Biochemist: The target is a DUF2007 domain-containing protein from Bacteroidota, or perhaps one domain of it: MESDWQVVYSTDKEYIAEMIKALLEDNEMDAFIMNKKDSFYVTIGDIEIYVKRDDLLKAKLLINNSGFE

The starting binder is: MKEKEKKKEKEEAEKYKKEIEFLKEFIAVARKQIRKAEKEVEDAESSGGGGAGSEIRLLSKAINNLKLLIRLALRVLRRFKKEAERAAEELAQ

In silico complex, binder last:
């Protein structure tokens, strides 16, 4: 696995993060979600979606064009 | 003891129930927007005006985007329902 993962999007809504991950995978981009909140301590926090560095611009454009805001 | 595990599973089940409600509302709003946009396309086509082509193209793109969002939301909804069911089964043990 190439080591250069970048944050493409962050949200406090888990369902939005999962939808974005699914969108990116449908477009042949590897993506993973990092939930900075642990499962015990539920606070306001960022859920981040990561893509490979080479996919960063393509992923940003795709997300913006799909209307997630 | 099992008290910590049951409390964690109860909190997890509650979380997924909330997320499912958020997704259902998201889908309902998106479906309403599609119906509105489809009616606007129908009205533009019925007017027969040549200038309506660019409006129809923009509306069609918006409809396609909303349909994509609904497909993604439904996929996530199914996943969250499975997770809620798993958590409920562990509470029943």
């Amino acid at each position: 696995m190439e080591s250069d993962w970048q944050v493409v999007y962050s949200t406090d809504k888990e369902y939005i993060a999962e939808m974005i991950k699914a969108l990116l995978e449908d477009n042949e981009m590897d993506a993973f979600i990092m939930n900075k909140k642990d499962s015990f301590y539920v606070t306001i926090g960022d859920i981040e979606i990561y893509v490979k560095r080479d996919d960063l611009l393509k992923a940003k454009l795709l997300i913006n064009n799909s209307g997630f805001e | 003891m099992k008290e910590k595990e049951k409390k964690k599973e109860k909190e997890e089940a509650e979380k997924y129930k909330k997320e499912i409600e958020f997704l259902k509302e998201f889908i309902a709003v998106a479906r309403k927007q599609i119906r509105k946009a489809e009616k606007e396309v129908e009205d533009a086509e019925s007017s027969g005006g040549g200038g309506a082509g660019s409006e129809i193209r923009l509306l069609s793109k918006a409809i396609n985007n909303l349909k994509l969002l609904i497909r993604l939301a439904l996929r996530v909804l199914r996943r969250f329902k499975k997770e809620a069911e798993r958590a409920a089964e562990e509470l029943a043990q």

Where do they meet?

Structural biologist: On a largely helical patch of the target, where Y15, M19, A22, L23 and F68 offer hydrophobic surface beside acidic E14, E18 and D26. The binder covers it with two helices. All structures and binding effects here are computed by a model, not measured.

Biochemist: What does K15Q do in the binder's first helix?

Structural biologist: Predicted binding is about the same. The salt bridge to target E14 goes, and glutamine finds no steady partner. The binder shifts and its E19 hydrogen-bonds to target Y15, which may compensate. The parent sequence stays.

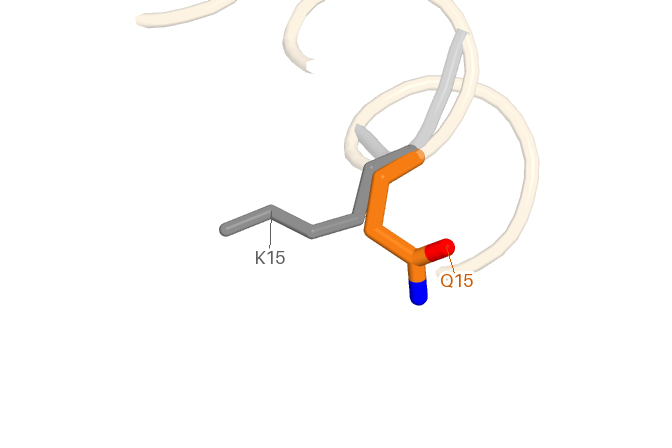
Binder K15Q, with the old side chain gray and the new one orange; target residues, blue in these close-ups, are too distant to be drawn. The close-ups each come from a single predicted structure, whose polar contacts are dashed; only those that persist from model to model count as bonds in the text.

Biochemist: And L23A+G53K+I63V?

Structural biologist: That mutant is much less likely to bind, with no reliable placement in the model, and is dropped. Only binder L23 has a steady target contact in the parent, against Y15. Alanine may be too short to cover that ring, though the other mutations could contribute.

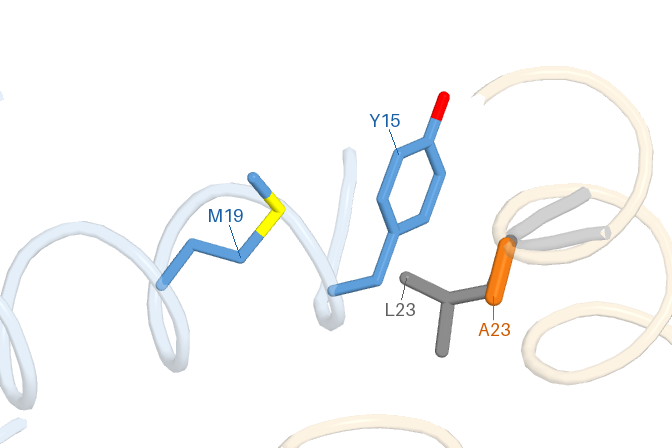
Binder L23A on the parent's pose, with target Y15 and M19.

Biochemist: What about L72W, in the second helix?

Structural biologist: It is predicted to bind far more weakly, so leucine stays. Binder L72 nestles against target M19, A22 and L23. The mutant has no convincing pose, which suggests that tryptophan's double ring cannot fit there.

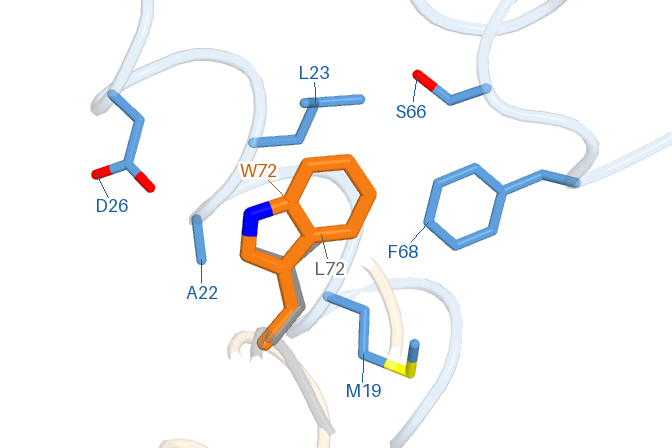
Binder L72W on the parent's pose, with target M19, A22, L23, D26, S66 and F68.

Biochemist: How does Q33K fare?

Structural biologist: It is predicted to bind much more tightly and becomes the parent sequence. The glutamine has no lasting contact, and the lysine only grazes target N65, S66 and G67, too little to explain the gain. The pose shifts, moving binder E19 away from the like charge of target E14. Added positive charge may also suit this acidic site.

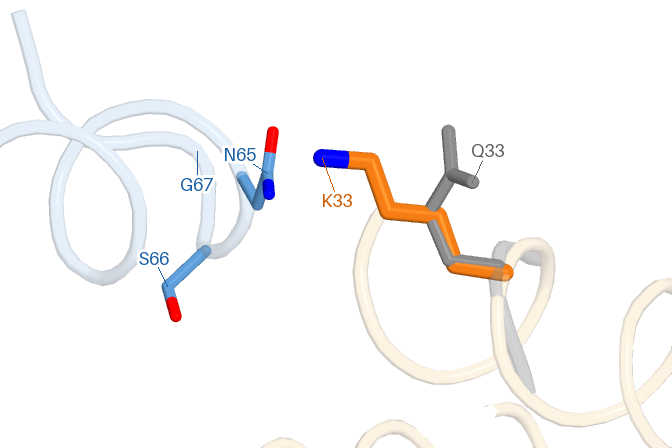
Binder Q33K beside target N65, S66 and G67.

Biochemist: What happens with F22L+F26Q+R79K?

Structural biologist: Predicted binding weakens, and the parent sequence stands. Binder L22 keeps target Y15 but loses I16, while Q26 trades M19 and F68 for Y15. K79 gains a salt bridge to target E18, which perhaps cannot make up for the lost aromatic packing.

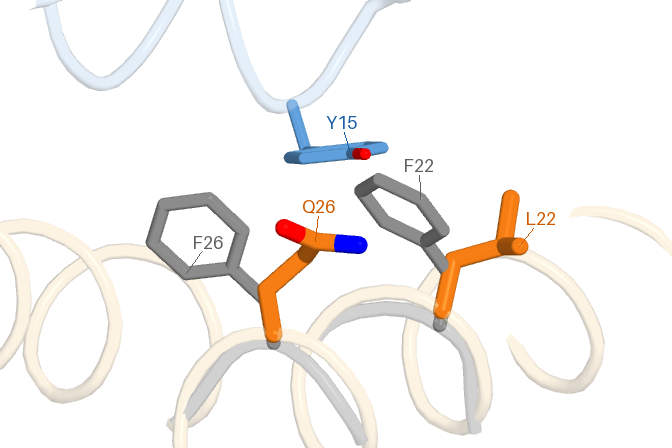
Binder F26Q and F22L near target Y15.

Biochemist: And L69F+R79I+F80A?

Structural biologist: By the model, it is far less likely to bind, so it is set aside. In the parent, binder L69 lies against target M19, L23 and F68, F80 covers Y15, and R79 has no steady partner. The mutant cannot be placed confidently. Crowding at 69 and lost surface at 80 are both plausible causes.

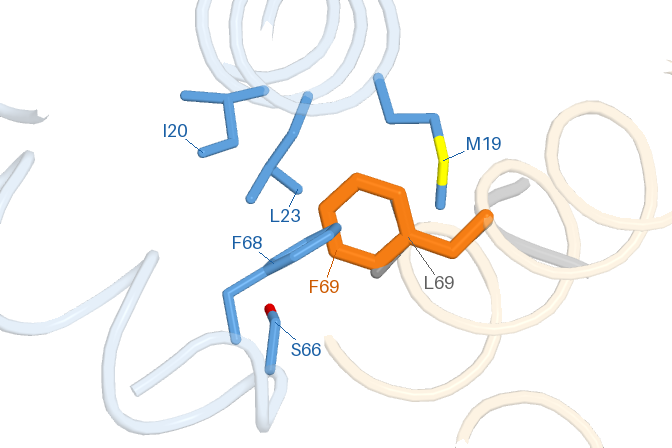
Binder L69F among target M19, I20, L23, S66 and F68.

Biochemist: What does K61A do?

Structural biologist: It is predicted to bind more weakly, so lysine stays. Binder K61 hydrogen-bonds to target N27, and alanine makes no stable contact. Losing that bond, or the positive charge near target D26, probably accounts for the decline.

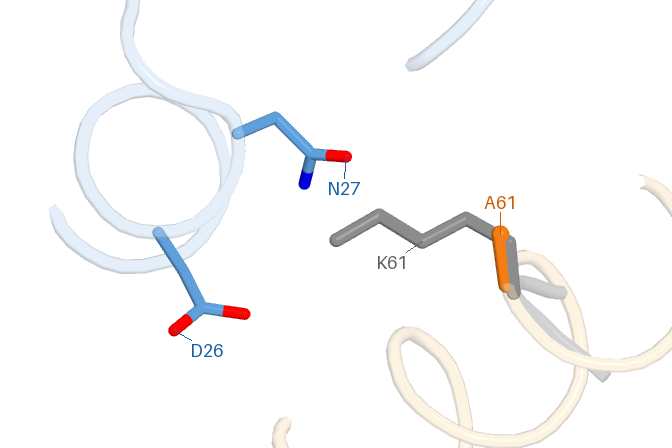
Binder K61A near target D26 and N27.

Biochemist: How about L23K+F26W+L68I?

Structural biologist: The chance of binding falls steeply in the model, which finds no dependable pose, and the parent is kept. Three binder packing residues change: L23 on target Y15, F26 on M19 and F68, and L68 on D26. The new charge, larger ring or altered branching could each disturb the fit.

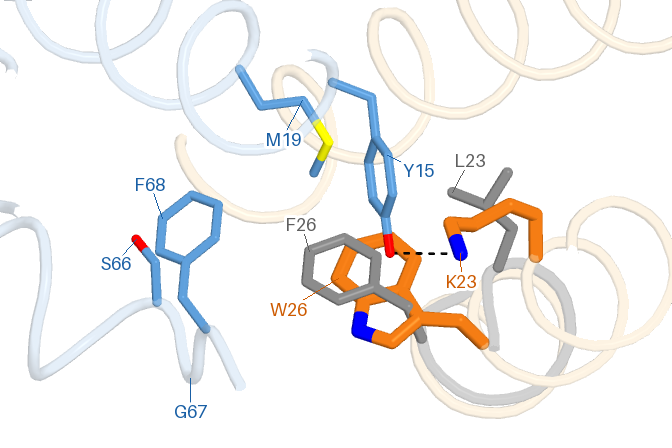
Binder F26W and L23K with target Y15, M19, S66, G67 and F68.

Biochemist: And E19N+E38K+L66Q?

Structural biologist: This mutant is predicted to bind more tightly and takes over as the parent sequence. Binder E19 touches target K13 and Y15; in the shifted pose, N19 hydrogen-bonds to E14 and the backbone of Y15. An amide can donate a bond to a carboxylate that would repel glutamate. Neither K38 nor Q66 holds a target contact, but their contributions cannot be separated out.

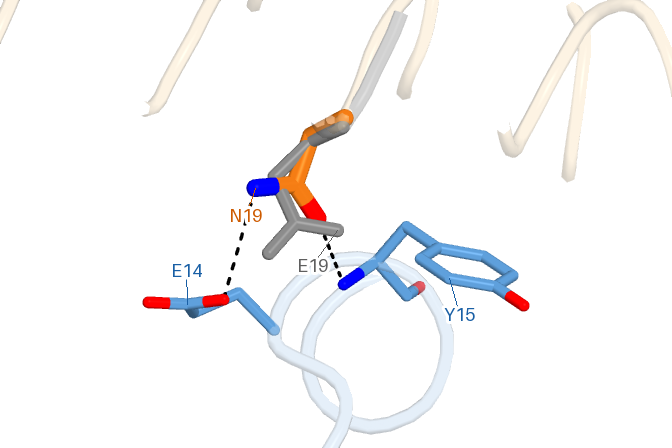
Binder E19N beside target E14 and Y15.

Biochemist: What comes of F26Y+A73S+R75K?

Structural biologist: Tighter predicted binding, and all three are carried forward. Binder Y26 gives up target Y15, keeps I16 and M19, and adds a hydrogen bond to the backbone of F68. S73 still touches target M19, and K75 preserves the salt bridge to D26. The tyrosine hydroxyl is a plausible source of the gain, though it is not tested alone.

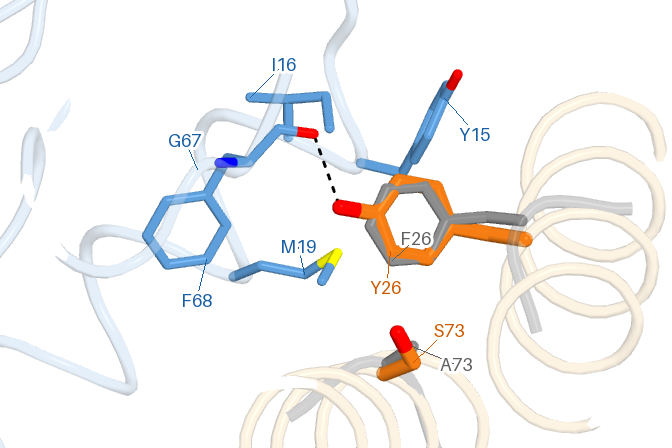
Binder F26Y and A73S with target Y15, I16, M19, G67 and F68.

Biochemist: What about Y26F+L69K+L72I?

Structural biologist: It is predicted to bind much more weakly and is not kept. Binder F26 loses the backbone bond and target I16, while I72 no longer reaches target L23. K69 still touches target F68 and bonds to the backbone of G67, but a charge may sit poorly beside this hydrophobic patch.

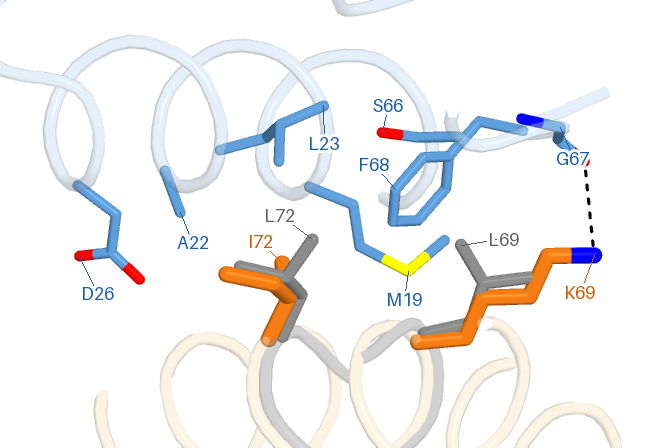
Binder L72I and L69K with target M19, A22, L23, D26, S66, G67 and F68.

Biochemist: And K75E?

Structural biologist: Predicted binding becomes far weaker, so the parent keeps its lysine. The salt bridge to target D26 disappears, and glutamate finds no partner, presumably because the two acids repel. The pose shifts too, costing binder N19 its bonds to target E14 and the Y15 backbone.

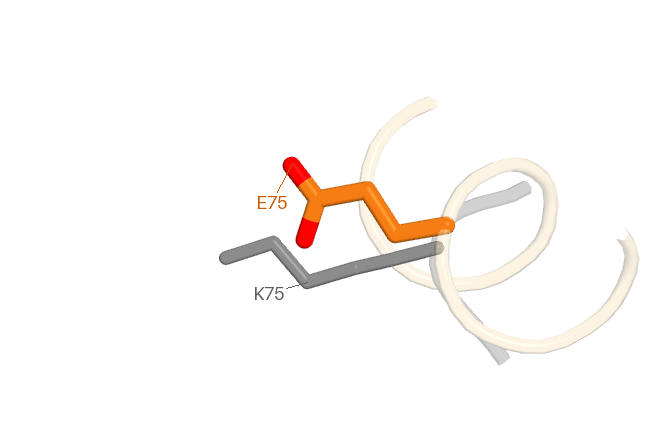
Binder K75E, with no target residue close enough to be drawn.

Biochemist: How does K15R+F22G+V76A compare?

Structural biologist: It is about as likely to bind, by the model, and the parent stays. Binder R15 keeps the salt bridge to target E14. G22 only brushes Y15, and A76 retains just faint contact with E18 and M19. Binder Y26 and F80 gain packing on target F68 and E14 respectively, possibly offsetting those losses.

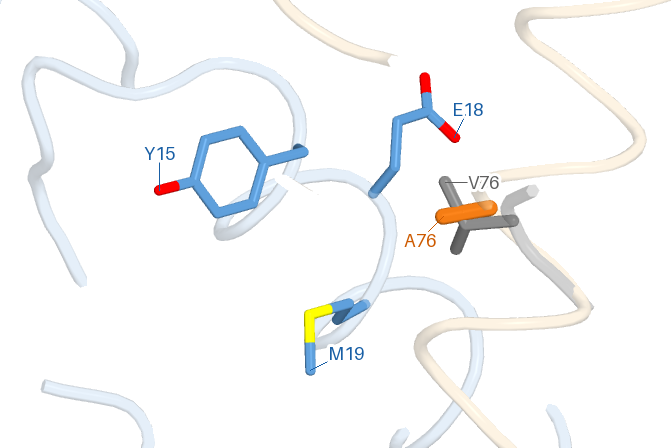
Binder V76A near target Y15, E18 and M19.

Biochemist: What does N19I+Y26F+F80V give?

Structural biologist: Much weaker predicted binding, so it is dropped. Binder I19 rests on target Y15 but cannot make asparagine's side-chain hydrogen bonds. F26 packs broadly in the shifted pose yet loses the bond to the backbone of target F68. V80 falls short of target Y15 and E18. Any of these losses could matter.

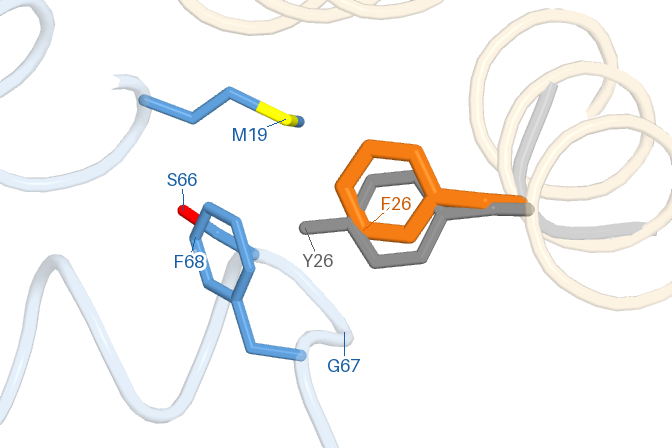
Binder Y26F with target M19, S66, G67 and F68.

Biochemist: And R71G+V76K+F80L?

Structural biologist: The model makes it far less likely to bind, leaving the parent in place. Binder R71 only skims target D26, but glycine may loosen the helix. As the pose shifts, K76 leaves target E18 and M19 for Y15, and L80 loses both Y15 and E18. A long, charged side chain may be harder to accommodate at 76 than a small one.

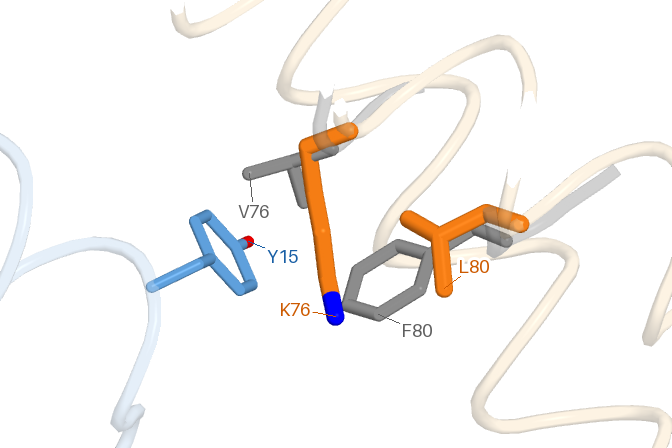
Binder V76K and F80L near target Y15.

Biochemist: What about K15Y+N19R+N65Q?

Structural biologist: It is predicted to bind far more weakly, has no trustworthy pose, and is not adopted. In the parent, binder K15 pairs with target E14, N19 bonds to E14 and the Y15 backbone, and binder N65 bonds to the backbone of target S66. The longer replacements may overshoot these close polar contacts.

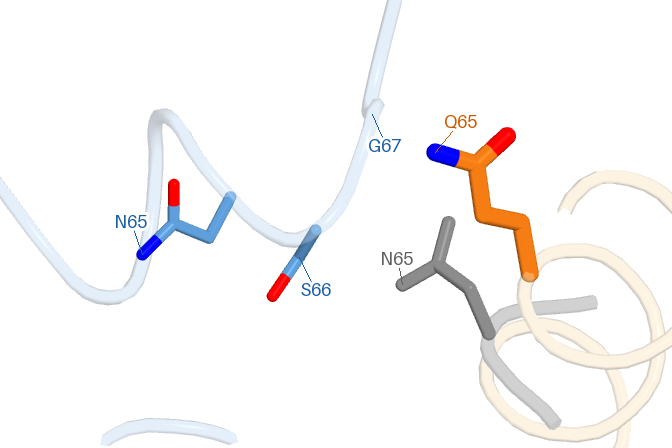
Binder N65Q beside target N65, S66 and G67.

Biochemist: Which design is best overall?

Structural biologist: The one carrying E19N+F26Y+Q33K+E38K+L66Q+A73S+R75K. It is predicted to bind much more tightly than the start, with a confidently modelled interface: MKEKEKKKEKEEAEKYKKNIEFLKEYIAVARKKIRKAKKEVEDAESSGGGGAGSEIRLLSKAINNQKLLIRLSLKVLRRFKKEAERAAEELAQ

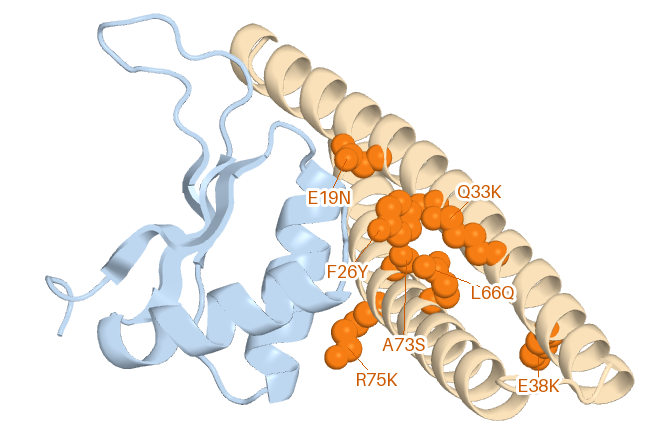
The final complex, with the target pale blue, the binder pale orange and side chains that differ from the start as orange spheres.

Biochemist: So what does this target want from a binder?

Structural biologist: The predictions favor a closely fitted hydrophobic center: leucine at binder 72 against target M19, A22, L23 and F68, leucine at 69 on F68, and L23 and F80 on target Y15. They also favor tyrosine at binder 26, packing on M19 while bonding to the F68 backbone, and asparagine at 19 and 65 for short hydrogen bonds. Most of these preferences come from combined mutations, so they are tentative.

Single mutations support lysine at binder 33, lysine at 61 in the pose where it reaches target N27, and a positive charge at 75 facing D26. The binder's salt bridge from 15 to target E14 looks dispensable, and 22 and 76 can shrink in at least one combination. The clearest things to avoid are tryptophan's bulk at 72 and an acid at 75; charges in the hydrophobic center and smaller side chains at 80 also look risky.